How do you hold on to a protein by the edge of a sheet? The backbone there offers hydrogen bonds, but the side chains around it mix greasy groups with charged ones, and a binder has to accommodate them all. That is the problem posed by this site on the E3 ubiquitin-protein ligase Ufd4 from the coral Acropora.

Here is the target, which may be a single domain of that protein: MNPLRTGIIRATRSSDERGTARLILENELEGGIVNTTMARSYSWWCVDLTENYVLYLTHYTLRHGQQHRSSFLSNWRLEGSVDGCKWTTLKNHRNDCGLANCETNSIYCTCTWAIDNHCNAFRYFRILQTGKNSSGRLGICLSGIELYGMLVEIDS

And here is our starting minibinder, 66 residues long: MNIDDILTPKRRETVLEIMAEGRIPRDEDGEPIGKPLLTFKKGDDEPVIREPIKNPDALRRRARRR

Structure prediction before any mutation:
């Protein structure tokens, strides 16, 4: 059996305005979906690989949370954690235009980044908004995340 | 079980060597399409290395654009 297909990745977020935290894990989206937190300072969105896995992250992809080309996440940190409490910054994004400048042939814009810290493995990965989005507003609008790297399974 | 029980300094070094020698596979568009799965048995410093696992979601999104 494929371990990744049997692993259940969990998603949580700081608040709910539209959609759900778990929708960020969906492969395909129908048009018209909007997936966003409330417009609050220090909004966050977290994925948990569960107790069976840790990942040495090398790259990650985000998918914008709506078809409309506005309110792109622009100021955030990607963070990793082994316990969900103490967080390590993996990449700092300041006025990052990757999602806004995507060459869109897709219903929803995407962008992929390499990260700076790949010497440690983590169970939890979090997007923490650190400043306003492309519309000058707070809140995180995302519909997808994909994590790449060296996956380590805990085996008894 | 915490990560320090699984990823001892020796095992961490081994993972980093594998990463430095084996690159993440990429599709024809340069997108990552798989990742090795390493499994350490309790007490062992040699992992069981499995074939890269393709990420069908990333590949499907790219294929639909083409």

Every structure and binding outcome we discuss is computed, and none is measured.

At the start, binder Pro36 and Leu38 pair their backbones with target Leu151 and Glu153. The binder's first helix lies against target Tyr56 and Met150, while its second reaches target Asn27. Each step mutates the running best, which at first is this design.

## Step 1: Positions 15, 39 and 65

Together, Val15→Leu, Thr39→Asn and Arg65→Thr are predicted to weaken binding, so we keep the starting design. Binder Val15 rests on target Tyr56, binder Thr39 hydrogen-bonds to target Glu153, and binder Arg65 has no regular partner. The variant cannot be placed reliably, and we cannot single out a cause.

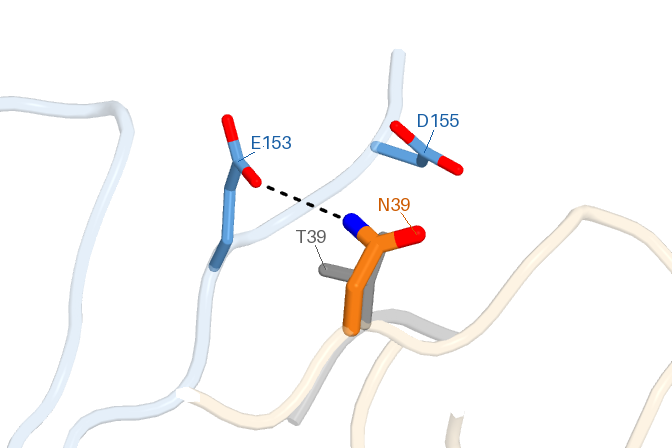
Thr39→Asn is shown with the old side chain in gray, the new one in orange, and target Glu153 and Asp155 in blue. The close-ups each come from a single predicted structure, whose polar contacts are dashed; the text counts only contacts that most of the models share.

## Step 2: Positions 35, 42 and 52

With Lys35→Ile, Lys42→Arg and Pro52→Ile, the modelled interface deteriorates sharply. Of these loop residues, only Lys35 is well engaged beforehand, touching target Leu4 and hydrogen-bonding to the backbone of target Leu147. But replacing a proline can also loosen a loop, and without a dependable structure the blame stays unassigned.

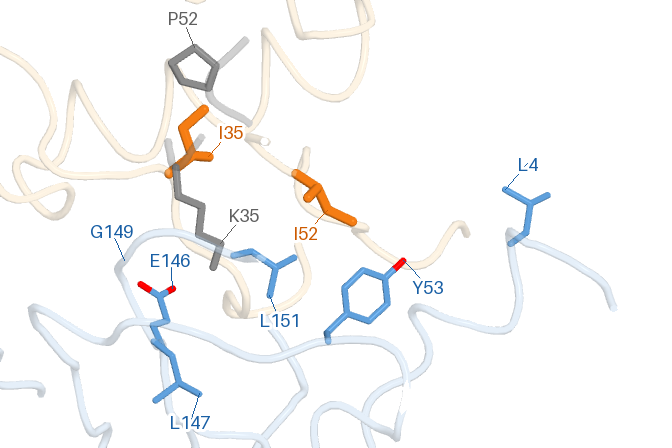
Lys35→Ile and Pro52→Ile appear with target residues including Leu4, Leu147 and Leu151.

## Step 3: Position 7

Leu7→Ala alone is predicted to weaken binding greatly. The leucine, in the binder's opening loop, lies against target Tyr56, and the variant has no convincing placement. Alanine's methyl group is probably too short to cover that aromatic ring.

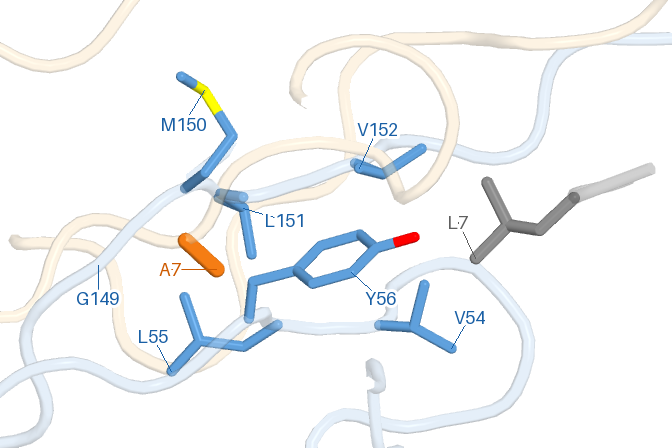
The Leu7→Ala variant is laid onto the earlier pose, with target residues including Val54, Tyr56 and Val152.

## Step 4: Positions 15 and 42

Pair Val15→Leu with Lys42→Met, and the modelled interface deteriorates. Binder Lys42 only grazes target Asp155, and the new contacts are uncertain. Both variants with leucine at 15 lose ground, suggesting limited room beside target Tyr56, though neither tests it alone.

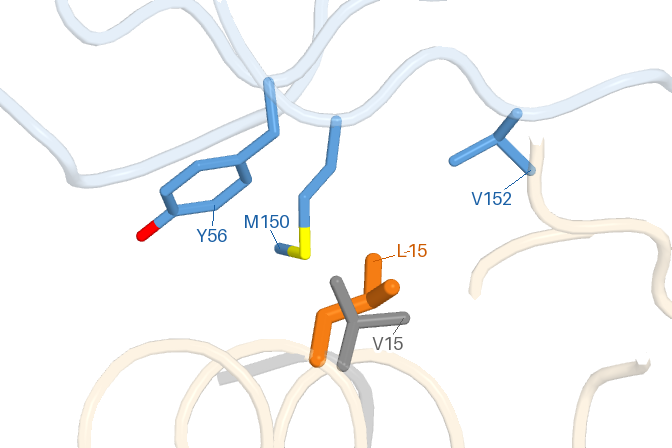
Val15→Leu is drawn beside target Tyr56, Met150 and Val152.

## Step 5: Position 12

Arg12→Tyr, in the first helix, is predicted to weaken binding. The arginine hydrogen-bonds to the backbone of target Cys119. A stiff ring may fit this spot less well than a flexible chain, but the variant's placement is too doubtful to tell.

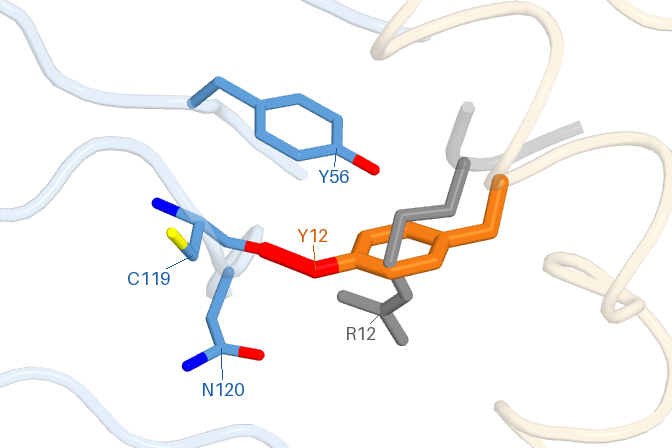
Arg12→Tyr appears with target Tyr56, Cys119 and Asn120.

## Step 6: Positions 19 and 36

With Met19→Leu and Pro36→Val, the modelled interface improves greatly, and we have a new running best. In the first helix, Leu19 keeps methionine's contacts with target Tyr56 and Met150 but gives up target His118. In the binder's strand, Val36 retains the backbone bond to target Leu151 and adds one to target Gly149.

Why might that help? Proline has no backbone NH to donate, whereas valine has one and favors strands. The pairing extends, even as binder Thr39 loses its hydrogen bond to target Glu153. Still, the mutations arrive together, so the credit belongs to the pair.

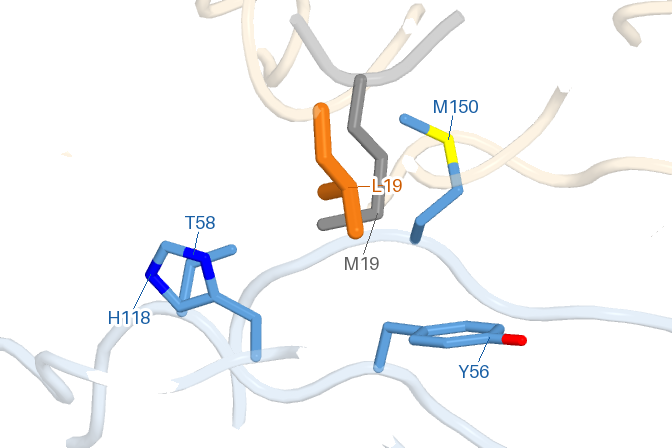
Met19→Leu is shown among target Tyr56, Thr58, His118 and Met150.

## Step 7: Position 24

Ile24→Leu is predicted to weaken binding. This loop residue still meets target Gly149 and now reaches target Thr58, but binder Lys35 loses packing against target Leu55 and Leu147, and binder Leu37 leaves target Tyr53. Moving one methyl branch seems to disturb the fit farther along.

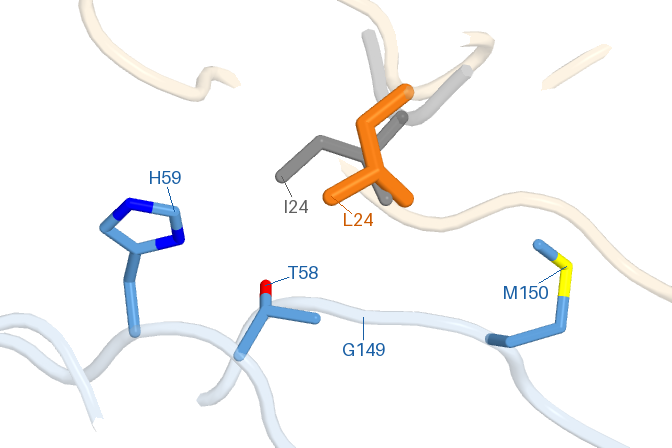
Ile24→Leu is drawn with target Thr58, His59, Gly149 and Met150.

## Step 8: Positions 26 and 32

After Arg26→Thr and Pro32→Gln, the modelled interface deteriorates. In this binder loop, Pro32 sits against target His59 and Tyr148, whereas glutamine merely brushes the histidine. Threonine also loses arginine's faint touch on that histidine. Proline's nonpolar ring plausibly suits these aromatic neighbors better, although either mutation could contribute.

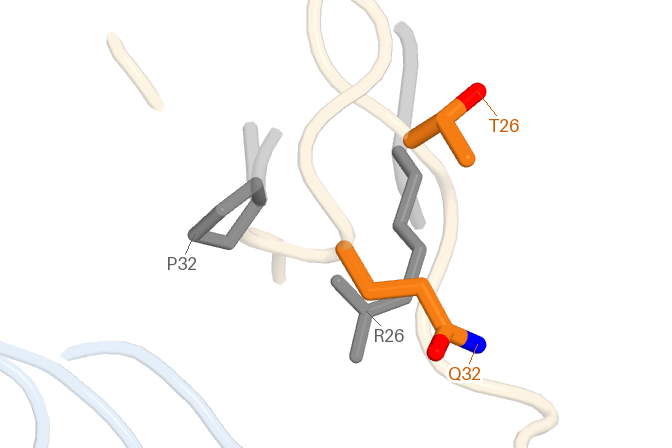
Pro32→Gln and Arg26→Thr are shown with the old binder laid onto the new pose.

## Step 9: Positions 15 and 24

Val15→Tyr with Ile24→Ser is predicted to weaken binding severely. The valine contacts target Tyr56 and Met150, and the isoleucine covers target Gly149. No trustworthy arrangement emerges afterward, but tyrosine may crowd the first spot while small, polar serine leaves the second bare.

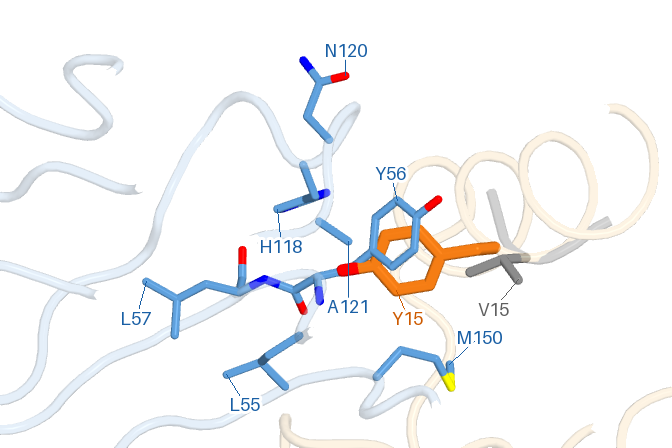
Val15→Tyr is laid onto the earlier pose, with target residues including Tyr56, His118 and Met150.

## Step 10: Position 18

Ile18→Leu is predicted to strengthen binding, and it joins the running best. Both side chains touch target Met150, so the local contact does not explain the gain. Leucine's greater comfort in a helix might. Elsewhere, binder Met1 and Arg62 gain packing against target Asp155 and Glu28, respectively.

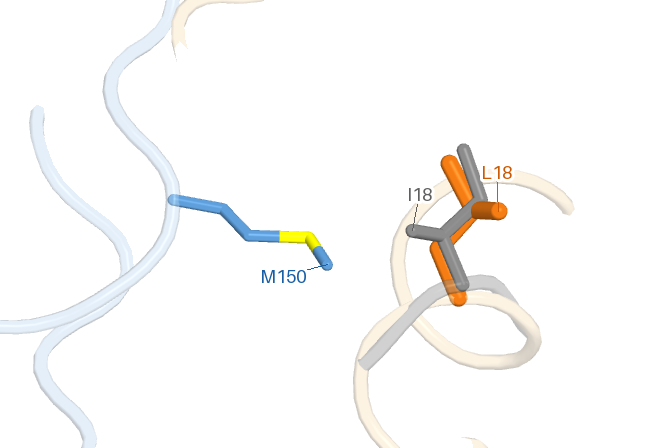
Ile18→Leu appears beside target Met150.

## Step 11: Positions 6, 26 and 55

Combine Ile6→Leu, Arg26→Val and Asn55→Tyr, and the modelled interface deteriorates. Binder Leu6 adds target Val152, while binder Val26 has no lasting contact. Binder Tyr55 keeps a hydrogen bond to target Glu146, trades target Asn27 for Asn2, and leans on target Tyr148. The packing gained in the previous step disappears, so new local contacts need not mean a better whole.

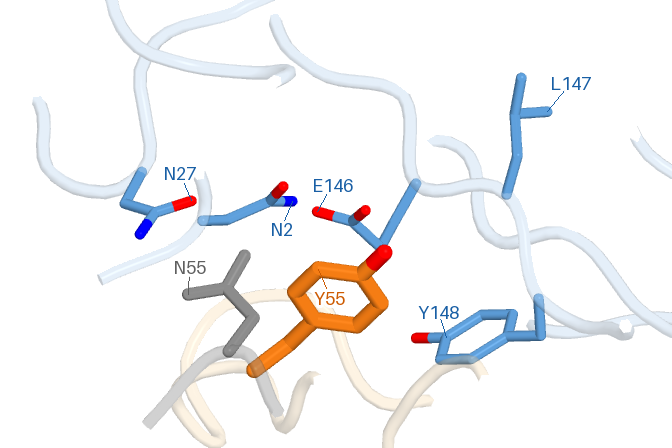
Asn55→Tyr is drawn with target Asn2, Asn27, Glu146, Leu147 and Tyr148.

## Step 12: Positions 38 and 55

Leu38→Glu and Asn55→Ser are predicted to weaken binding by a wide margin. Binder Leu38 lies in the paired strand against target Met150 and Val152, and binder Asn55 hydrogen-bonds to target Asn27 and Glu146. The new contacts are unresolved. Burying a charge among greasy side chains is probably costly, and serine may fall short of asparagine's partners.

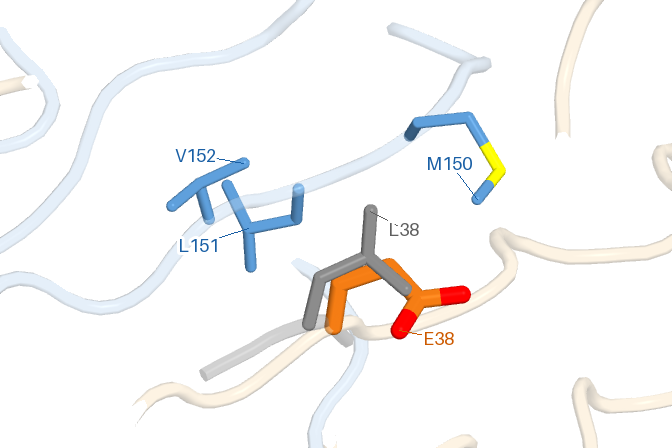
Leu38→Glu is shown with target Met150, Leu151 and Val152.

## Step 13: Positions 1 and 33

With Met1→Tyr and Ile33→His, the modelled interface deteriorates. The binder's first residue moves from target Asp155 and Ser156 to Glu51 and Ile154, and binder Ile3 loses target Ala121. Binder position 33 only skims target Tyr148 either way. These contacts offer no clear explanation.

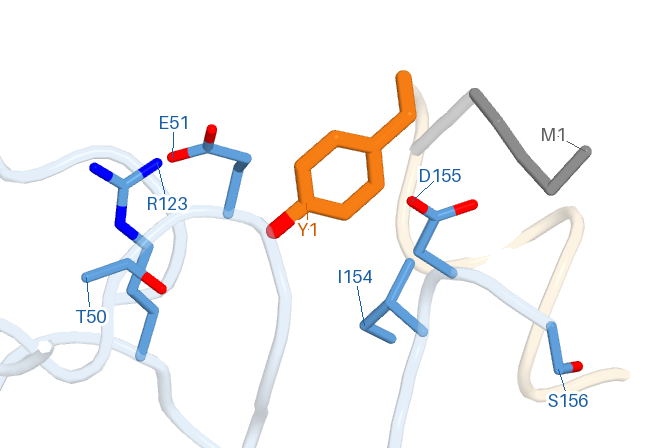
Met1→Tyr appears with target residues including Glu51, Ile154, Asp155 and Ser156.

## Step 14: Position 62

Arg62→Ala is predicted to strengthen binding, and we carry it forward. Notice that this removes a salt bridge to target Glu28, and alanine makes no replacement contact. However, binder Asp57 now nestles against that glutamate and hydrogen-bonds to its backbone, while binder Arg12 bonds to the backbone of target Cys119. Perhaps the smaller residue lets the second helix settle better.

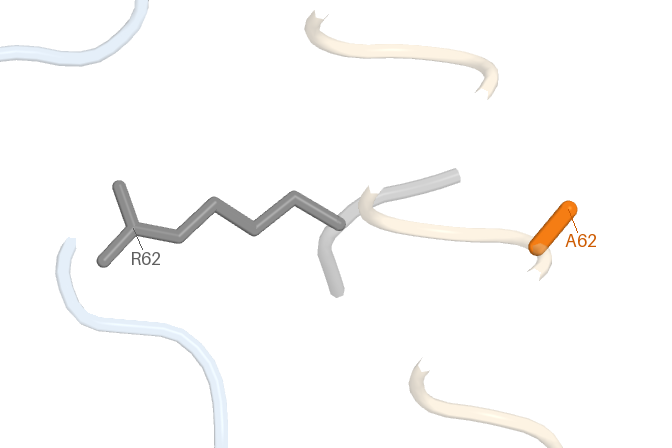
Arg62→Ala is shown with the old binder superimposed on the new pose.

## Step 15: Positions 35, 46 and 50

Add Lys35→Ile, Glu46→Asp and Arg50→His, and the modelled interface improves, so all three enter the running best. Binder Ile35 keeps packing against target Leu147, Tyr148 and Leu151, but loses lysine's hydrogen bond and its reach to target Leu4 and Leu55. Binder positions 46 and 50 have no regular partners before or after. Elsewhere, binder Pro32 gains target Thr112, and binder Asn55 gains target Tyr148.

Isoleucine seems suited to this nonpolar patch. Yet it also appears in the sharp decline of step 2, so its companions or the surrounding design evidently matter.

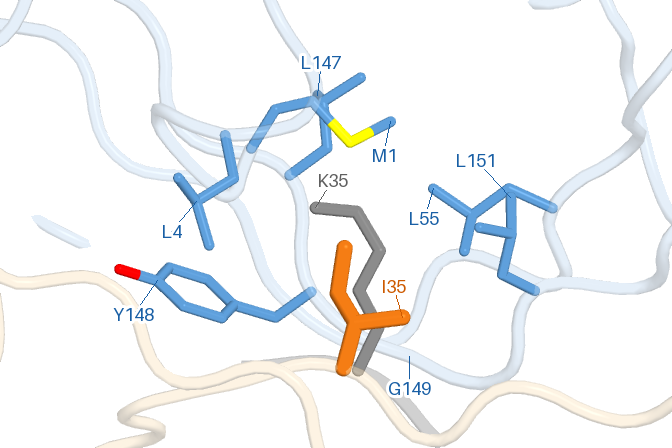
Lys35→Ile is drawn with target residues including Leu4, Leu147, Tyr148 and Leu151.

## Step 16: Position 33

Ile33→Arg is predicted to weaken binding. Where isoleucine hardly reaches target Tyr148, arginine lies against it and hydrogen-bonds to target Thr112. But the binder shifts, its Ile24 leaving target Gly149 and its Pro32 leaving target Thr112. The new bond may come at the expense of the overall fit.

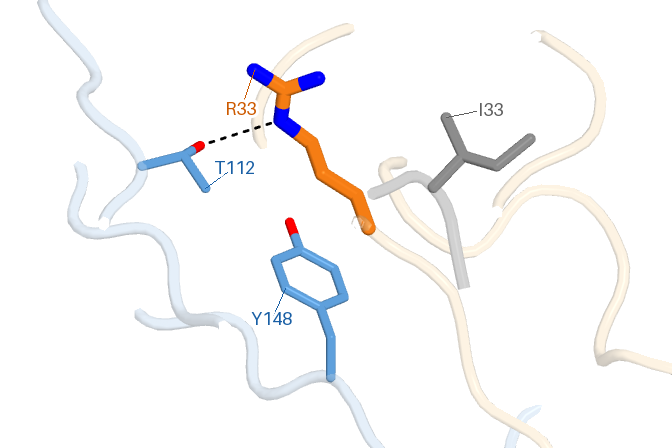
Ile33→Arg appears with target Thr112 and Tyr148.

## Step 17: Position 54

Lys54→Glu leaves predicted binding essentially unchanged, and the running best keeps its lysine. That lysine has no consistent partner, and glutamate just brushes target Asn2. This loop position is probably too peripheral for its charge to matter.

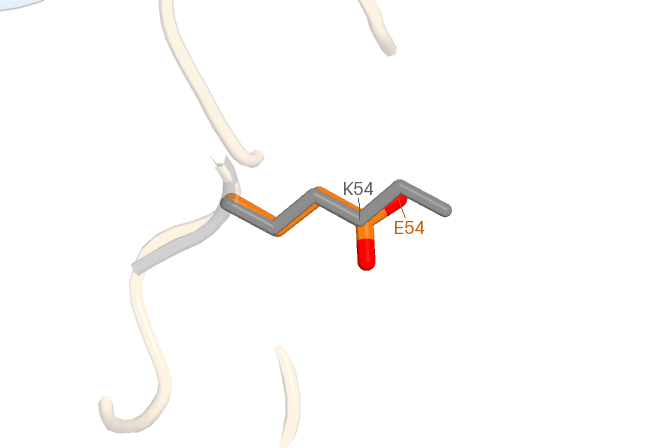
Lys54→Glu is shown with no target residue near enough to draw.

## Step 18: Position 61

With Arg61→Gln, the modelled interface deteriorates. From the second helix, arginine touches target Thr110 and forms a salt bridge with target Glu146. Shorter, neutral glutamine does neither, suggesting that reach and positive charge are useful here.

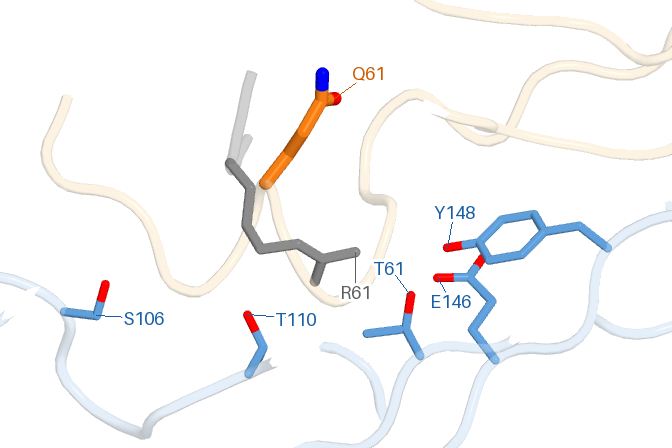
Arg61→Gln is drawn with target residues including Thr110, Glu146 and Tyr148.

## Step 19: Positions 35 and 57

Ile35→Leu and Asp57→Pro together are predicted to weaken binding. Binder Leu35 exchanges target Leu147 and Leu151 for Leu4 and Gly149. Binder Asp57, despite acidic neighbors, bonds to the backbone of target Glu28 and forms a salt bridge with target Arg63. Proline does neither, and binder Arg61 loses its bridge to target Glu146. Either mutation could be responsible.

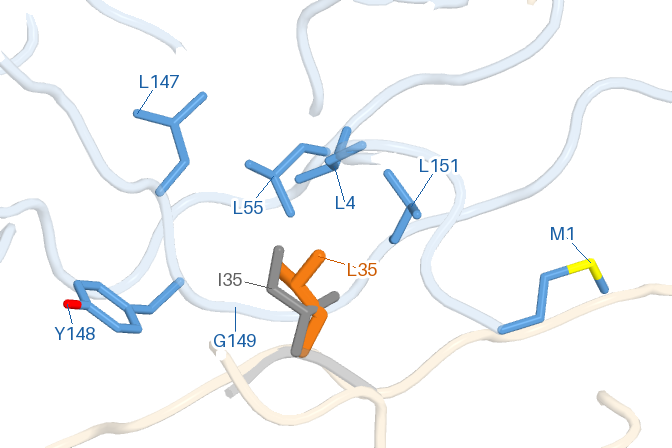
Ile35→Leu appears with target residues including Leu4, Leu147, Tyr148, Gly149 and Leu151.

## What the site asks for

The overall best is the design from step 15, carrying Ile18→Leu, Met19→Leu, Lys35→Ile, Pro36→Val, Glu46→Asp, Arg50→His and Arg62→Ala. Its interface is confidently modelled, and its predicted binding is far better than the starting design's.

Here is its sequence: MNIDDILTPKRRETVLELLAEGRIPRDEDGEPIGIVLLTFKKGDDDPVIHEPIKNPDALRRAARRR

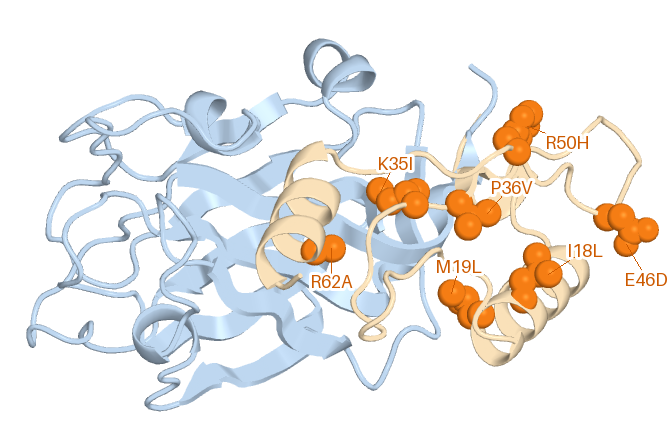
The whole final complex shows the target in pale blue, the binder in pale orange, and side chains that differ from the start as orange spheres.

So what do the predictions favor? At the center, they favor a binder strand paired with target Gly149, Leu151 and Glu153, with a backbone NH available at position 36 and a nonpolar side chain at 38. Around target Tyr56 and Met150, they favor aliphatic binder residues: leucine at 7, 18 and 19, and compact valine at 15. In the binder's loops, isoleucine at 24 and 35 and proline at 32 cover the surface around target Tyr148 and Gly149. On the polar flank, they favor binder Arg61 and Asp57 facing opposite charges, with alanine preferred to arginine at 62. Binder Arg12 also fares better than tyrosine.

Several of these preferences rest on grouped mutations and remain tentative. With that caution, the predictions argue against shrinking binder position 7, enlarging 15, charging 38 or placing proline at 36 or 57, and against adding a contact that displaces the packing around it.